The target is the small subunit of a bacterial nitrite reductase (NADH), with this sequence: MTEWQRVCELDALVPDRGAAALIGGHQVALFRLSDSGEVHAVDHLDPFSHANVMARGLVGSRKGTPTVASPMHKQSFDLLTGQCLDDPEVSLQVWPTRVSDGWVEVQVEARSGAA

Our starting nanobody, numbered sequentially along its chain, is: QVQLQESGGGLVQAGGSLRLSCAASGRTFIPLLMGWYRQAPGKEREFVATISSRGSTDYADSVKGRFTISRDNAKNTVYLQMNSLKPEDTAVYYCAALVMQIEDGLAIINVGKLYWGQGTQVTVSS

Predicted starting complex, target first:
Amino acid sequence: MTEWQRVCELDALVPDRGAAALIGGHQVALFRLSDSGEVHAVDHLDPFSHANVMARGLVGSRKGTPTVASPMHKQSFDLLTGQCLDDPEVSLQVWPTRVSDGWVEVQVEARSGAA
Amino acid sequence: QVQLQESGGGLVQAGGSLRLSCAASGRTFIPLLMGWYRQAPGKEREFVATISSRGSTDYADSVKGRFTISRDNAKNTVYLQMNSLKPEDTAVYYCAALVMQIEDGLAIINVGKLYWGQGTQVTVSS
């Protein structure tokens, strides 16, 4: 069972620009979408480059689905599911998000021994 | 990177008032949540009050109605007005902040890391 972690006020996030959050040993890329107003949380680690860069990615849309493209290798990931649109065997971790009392919260589990 | 500096502590008679200040400084940061904690000798550090960047406040039950937190976002400064002080309020008061830092154009929030001041002593005599 994981707990909701309060991260930042919603208005601190720039629409369609990622932010990185260090939560419970996870490095999380957060995206506030201008179209829907939703916030999505995916792994900051780009699985192709092995670098923590996904929050620097370009937000887009493919067939109505919000996406983020890696700044390193241009692979696009579905922000709802984490699946890479260019390689179905690769995905990003996704975490539930919500907005409560004007705060963005993310549901993560604490990692043991994370650096 | 971010440094917090408290001021305004001191010795005061019971029933008196003090106003604490805490200024945050550093490179390219935005304070999201600022607040005060306190620690009396032999006790654990306890929550006193917080205030968000939009002014939303929260208080420990033991200080409600006597303490008021406020902030000046232009100065990155938080204040704690302490009225009707009691000997039980004697403690070291610590400023704390959750911040968003900007590194190479990327906003970064370390949720598990509050920045802390060095503390200021408040002593309430009978």

Every structure and outcome here is a computer prediction, with nothing measured in the lab.

We begin with three mutations in the binder: R54H, A107V and I109Y. Arg54, in CDR2, forms a salt bridge with the target's Asp11. In CDR3, Ala107 pairs backbone to backbone with target Ala20, while Ile109 does so with target Ala20 and Leu22 and rests against Val7 and Cys8. By the model, the variant is far less likely to bind. It cannot be placed reliably on the target, so we have no new contacts to read. A lost charge or crowding by the larger side chains could be responsible. The starting design remains the parent, the best so far, on which we build each step.

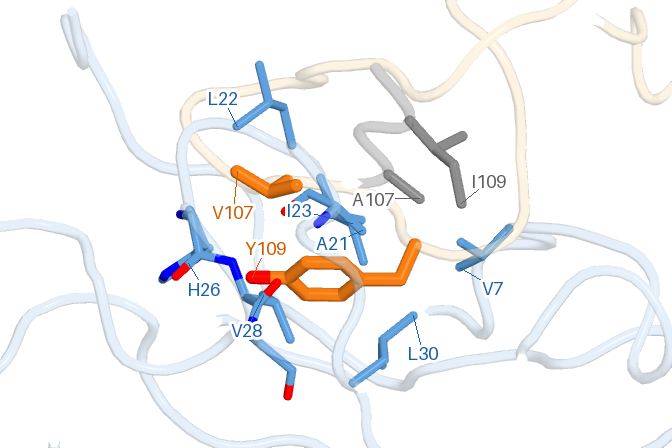
I109Y and A107V are laid onto the parent's pose near target Val7, Ala21 and Leu22, with old side chains gray, new ones orange and target residues blue. These views use one predicted model apiece and draw its polar contacts as dashes; the text follows the consensus of the predictions, so the two can differ.

Next come L106I and N110D, both in CDR3. Leu106 lies against Ala55 and Arg56 in a target helix, and Asn110 against Leu22 in a target strand. Predicted affinity is lower. Both new residues keep those partners, but the backbone of binder Glu103 loses its hydrogen bond to target Arg56. Either the altered branching or the added negative charge may unsettle the loop.

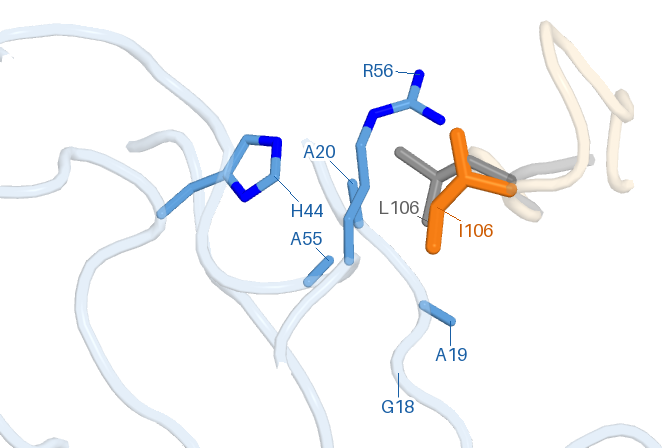
L106I is shown beside target Ala55 and Arg56.

Now we pair S53N with L106F. Ser53, in CDR2, hydrogen bonds to target Glu9, and Leu106 has its place on the helix. This design is much less likely to bind, by the model, and has no dependable pose. The ring may be too bulky, though we cannot separate its effect from the asparagine's.

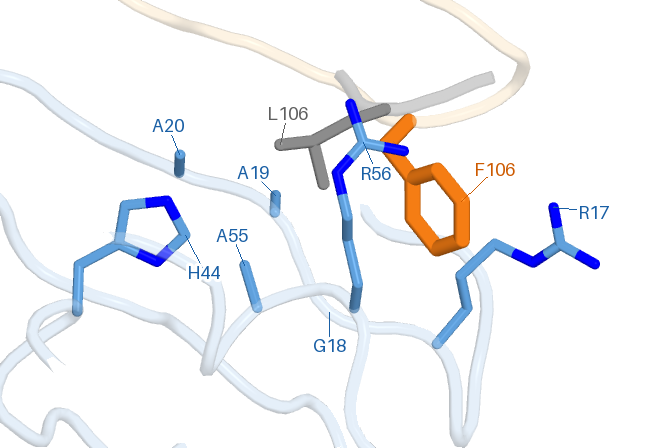
L106F appears among target Ala20, His44, Ala55 and Arg56.

Step four introduces two arginines, L32R and S52R. Leu32, in CDR1, touches target Cys8, and Ser52 hydrogen bonds to Glu9 next door. Predicted affinity is far lower, and no convincing complex emerges. Even with a glutamate nearby, there may be too little room for these long, charged side chains.

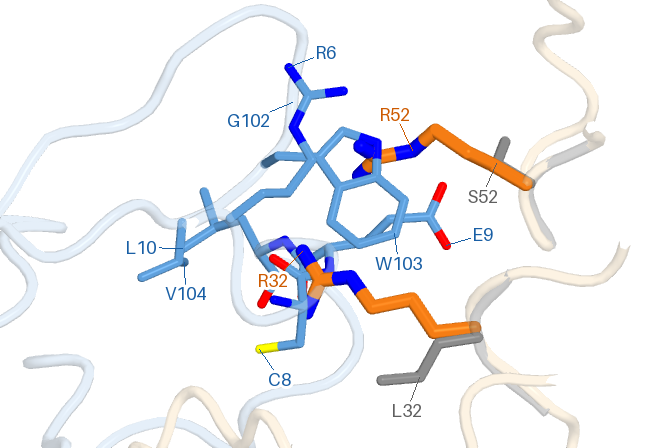
L32R and S52R are overlaid on the parent's pose near target Cys8, Glu9 and Trp103.

Back in CDR3, we try L98I and L106V. Leu98 only grazes target Val7, while Leu106 sits on target Ala55 and Arg56. The model finds binding much less likely and leaves the pose uncertain. Valine may be too short to fill the leucine's place, although the mutation at 98 could contribute.

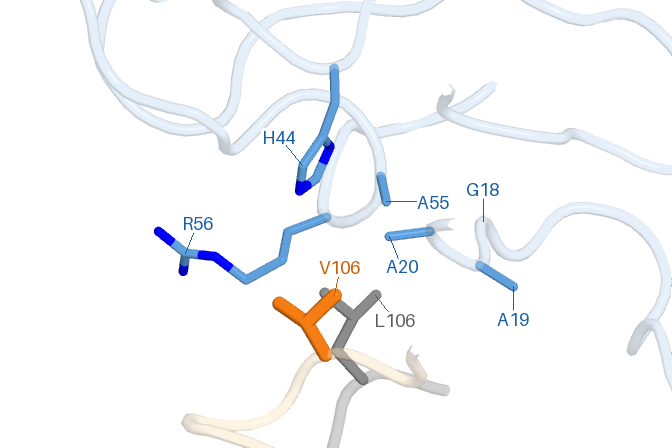
L106V is drawn with target His44, Ala55 and Arg56.

What about S56R? The binder's Ser56, in CDR2, has no lasting contact with the target. Predicted affinity is about the same, so we keep the parent. The arginine hydrogen bonds to the backbone of target Asp101, and the backbone of binder Gly105 gains a bond to target Arg17. Perhaps these bonds only repay the cost of displacing water and ordering a flexible side chain.

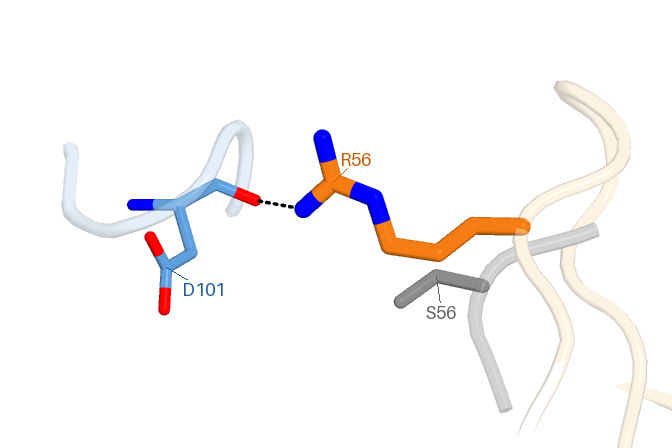
The binder's S56R is shown with target Asp101.

Our next mutation is N110G, at the asparagine that leans on target Leu22. Binding becomes far less likely, by the model, and no reliable pose remains. Glycine removes the side chain contact and makes the backbone more flexible. Since the binder residues on either side pair with the target's strand, that freedom may loosen the whole segment.

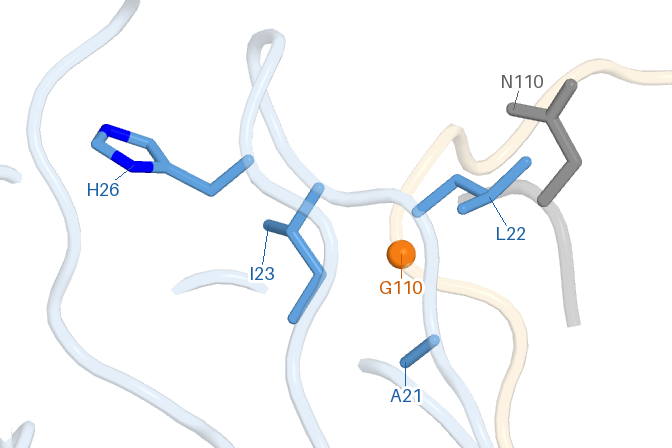
N110G is laid onto the parent's pose beside target Ala21, Leu22 and Ile23.

Nearby, I108V shortens a residue that just brushes target Ala20. Predicted affinity is essentially unchanged, and the parent stays. Valine makes the same glancing contact, suggesting that the extra carbon does little.

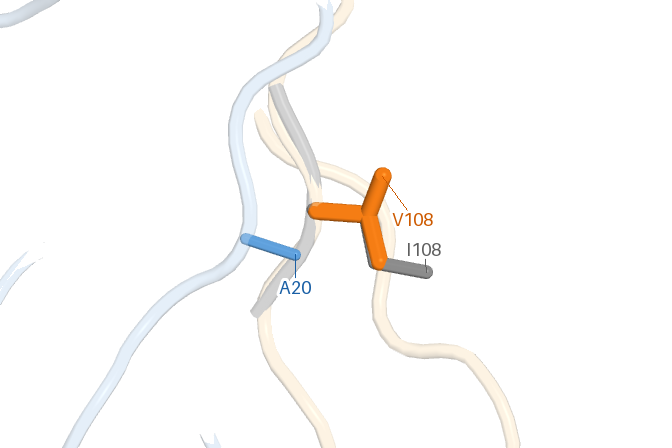
I108V is drawn next to target Ala20.

Step nine is S53R, replacing the serine that hydrogen bonds to target Glu9. The variant is more likely to bind, by the model, and becomes the parent. Arg53 forms a salt bridge with target Asp11, and binder Ala107 now also rests on target Ala19. A long, positive side chain plausibly suits the acidic patch formed by Glu9 and Asp11.

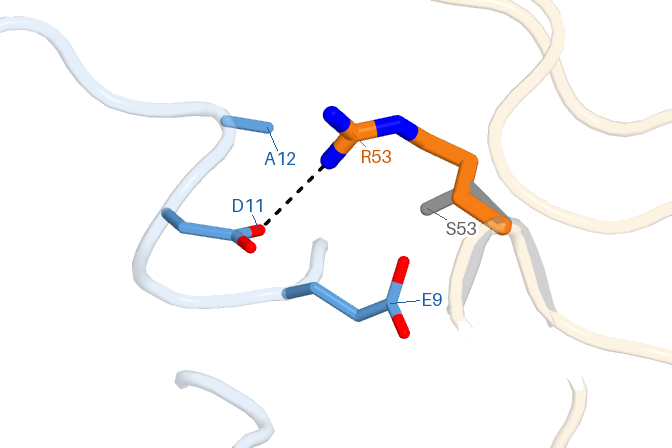
S53R appears with target Glu9, Asp11 and Ala12.

On that parent we make S52M, D104N and A107L. Ser52 bonds to target Glu9, the backbone of Asp104 bonds to target Arg56, and Ala107 meets target Ala19 and Ala20. Predicted affinity is much lower. Asn104 and Leu107 retain the old contacts, while Met52 trades the hydrogen bond for packing against target Glu9, Gly102 and Trp103. Binder Leu98 and Val111 even gain contacts. The lost bond may matter, but the contacts do not readily explain so large a drop.

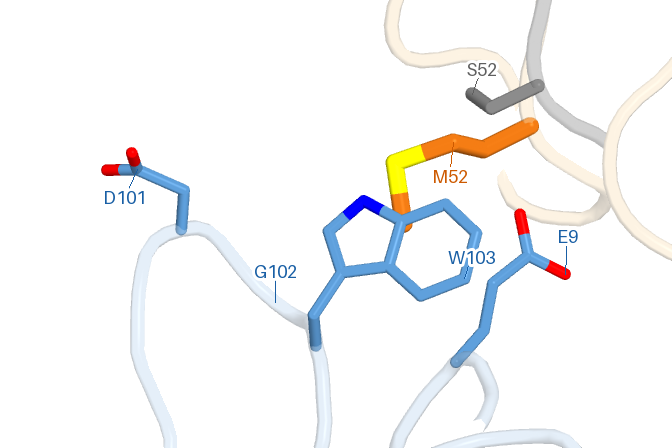
S52M is shown among target Glu9, Gly102 and Trp103.

Another trio follows: L33V, A107P and N110R. Leu33, in CDR1, touches target Trp103, Ala107 lies along target Ala19 and Ala20, and Asn110 contacts target Leu22. Predicted affinity is higher, and we carry all three forward. Each new residue keeps its predecessor's partners, so the contacts offer no explanation. Proline might hold the loop in its bound shape while its carbonyl still accepts a hydrogen bond, but no single mutation can take the credit.

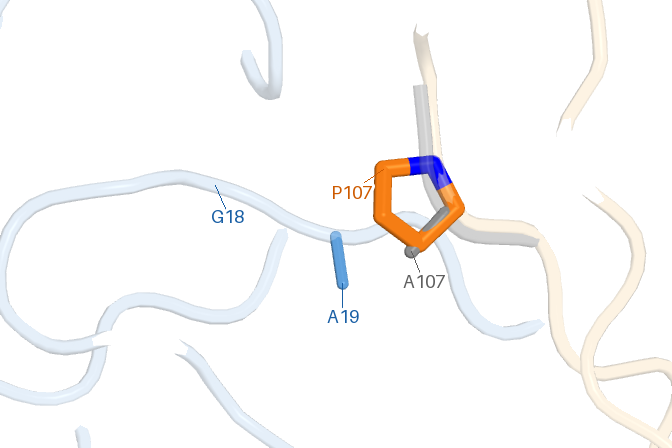
A107P is drawn beside target Gly18 and Ala19.

Now consider L106R by itself, at the leucine resting on target Ala55 and Arg56. By the model, this binder is far less likely to bind, and its placement is unresolved. Here we can assign the effect to position 106. A positive charge next to the target's arginine is probably a poor substitute for a snug hydrophobic contact.

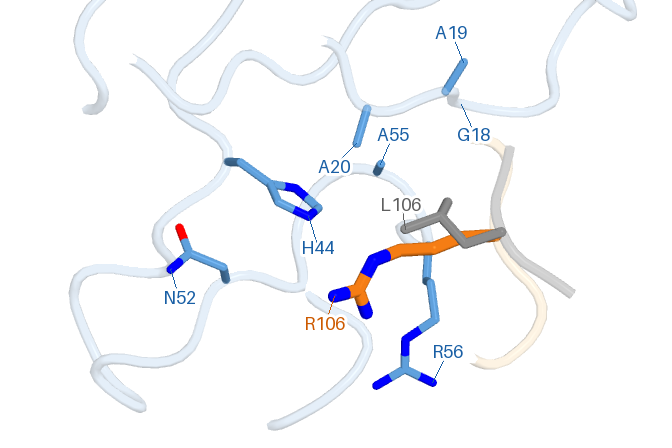
L106R appears with target Asn52, Ala55 and Arg56.

We also take I109Y alone. Ile109 sits against target Val7 and Cys8, with backbone bonds to target Ala20 and Leu22. The result is a much lower predicted affinity. Tyrosine keeps the backbone bonds and Val7 but loses Cys8, and the binder shifts. In CDR2, Ser52 leaves target Trp103, and Arg53 and Arg54 lose their backbone bonds to target Glu9. The ring seems to act as a wedge, with effects reaching another loop.

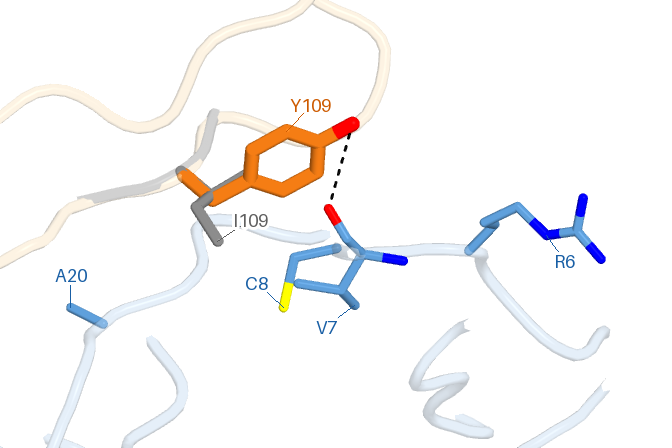
I109Y is shown with target Val7, Cys8 and Ala20.

Step fourteen trims two side chains, with L106V and V111A. Leu106 contacts the target helix, while Val111 touches target Val7 and Ile23 and pairs with the backbone of Leu22. The model makes this variant much less likely to bind. Val106 no longer reaches target Ala55, Ala111 keeps its partners, and CDR2 loses contacts with target Glu9 and Trp103. Smaller side chains may fill the surface too loosely to steady the binder.

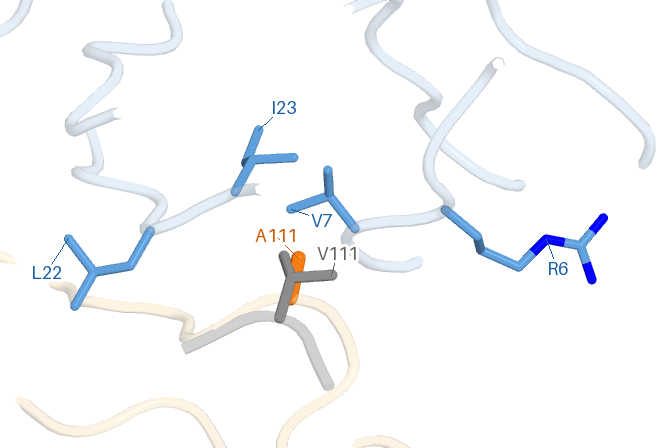
V111A is drawn near target Val7, Leu22 and Ile23.

Then we combine D104P, P107V and V111Y. Asp104 bonds through its backbone to target Arg56, Pro107 meets target Ala19 and Ala20, and Val111 meets target Val7, Leu22 and Ile23. Predicted affinity is far lower, with no trustworthy pose. Moving the proline could reshape the loop, and tyrosine could overfill the valine's site.

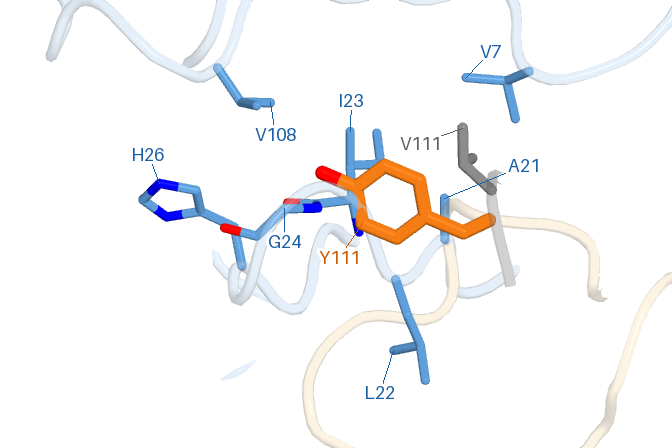
V111Y is overlaid on the parent's pose near target Val7, Leu22 and Ile23.

The next step joins S56R with L98E. Binder Ser56 has no stable partner, and Leu98 only skims target Val7. The pair makes binding more likely, by the model, and gives us a new parent. The binder's Arg56 forms both a salt bridge with target Asp101 and a hydrogen bond to its backbone. Glu98 has no persistent contact, and binder Val111 gains packing against target Leu22. The salt bridge is a tempting explanation, but S56R alone was neutral on an earlier parent, so Glu98 or the intervening mutations may matter too.

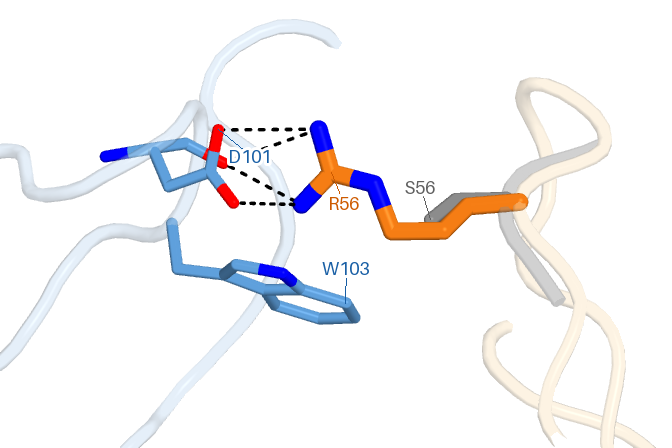
The binder's S56R appears with target Asp101 and Trp103.

With P107Y, we replace the proline that rests on target Ala19 and bonds to Ala20. Predicted affinity hardly moves, and the parent keeps its proline. Tyrosine preserves both contacts and reaches target Arg17, while binder Glu103 loses its backbone bond to target Arg56. The gain and loss may cancel.

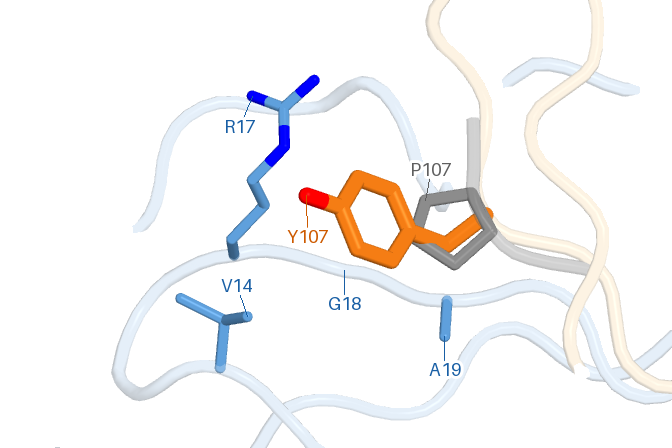
P107Y is shown beside target Arg17 and Ala19.

Now take L32F, R56V and L106D. In this parent, Leu32 lightly touches target Cys8 and Ala12, binder Arg56 engages target Asp101, and Leu106 lies on the target helix. By the model, binding is far less likely. Phe32 packs against target Cys8, Ala12 and Trp103, and Asp106 forms a salt bridge with target Arg56 but loses Ala55. Val56 lets go of the target, and binder Ser52, Arg54 and Glu103 also lose contacts. The new interactions apparently cannot make up for those surrendered.

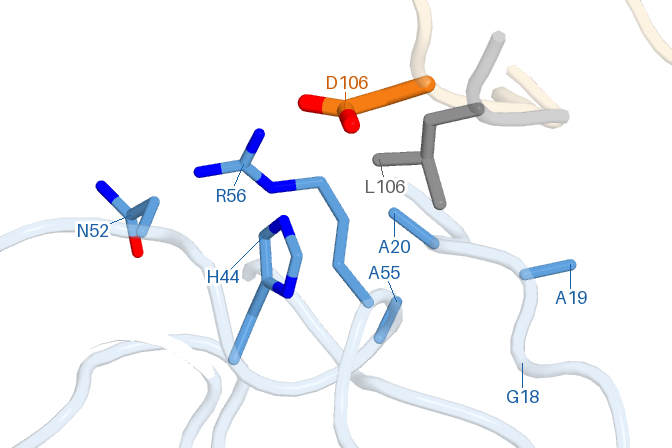
L106D is drawn with target Asn52, Ala55 and Arg56.

Our best design is therefore the one from step sixteen, carrying L33V, S53R, S56R, L98E, A107P and N110R. Its predicted affinity is far higher than the starting design's, and its interface is modelled with confidence.

Here is its sequence: QVQLQESGGGLVQAGGSLRLSCAASGRTFIPLVMGWYRQAPGKEREFVATISRRGRTDYADSVKGRFTISRDNAKNTVYLQMNSLKPEDTAVYYCAAEVMQIEDGLPIIRVGKLYWGQGTQVTVSS

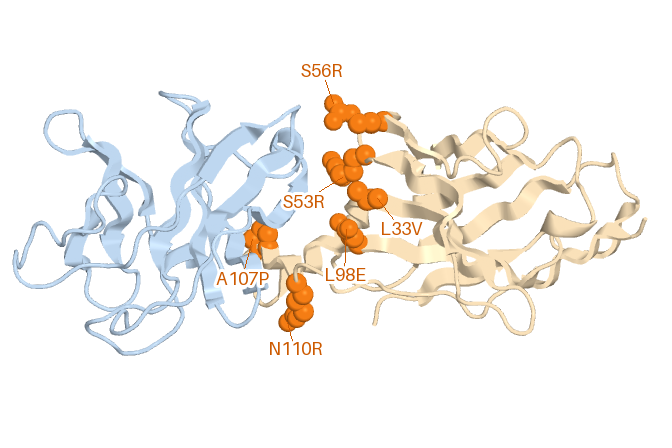
The whole final complex shows the target in pale blue and the binder in pale orange, with side chains that differ from the start as orange spheres.

So what does this target want? The predictions favor a CDR3 that runs along the target's strand, with binder positions 107, 109 and 111 making backbone bonds to target Ala20 and Leu22. They favor moderately sized hydrophobic side chains there: Ile109 against target Val7 and Cys8, Val111 against target Val7, Leu22 and Ile23, and Leu106 against target Ala55 and Arg56. That arginine also bonds to the backbone of binder Glu103 and Asp104. There is more latitude at 107, where proline or tyrosine serves, at 108, with isoleucine or valine, and at 110, with asparagine or arginine.

Elsewhere, the predictions favor a small, polar Ser52 by target Glu9, a hydrophobic residue at 33 against target Trp103, and CDR2 arginines facing the target's acidic Glu9, Asp11 and Asp101. Arg53 has the clearest support, although in the final model its contact is a backbone bond to Glu9, without the earlier salt bridge.

They argue most directly against arginine at 106, tyrosine at 109 and glycine at 110, and every variant that replaces Leu106 has lower predicted affinity. Keep the fit of CDR3 intact, and look for complementary charge through CDR2.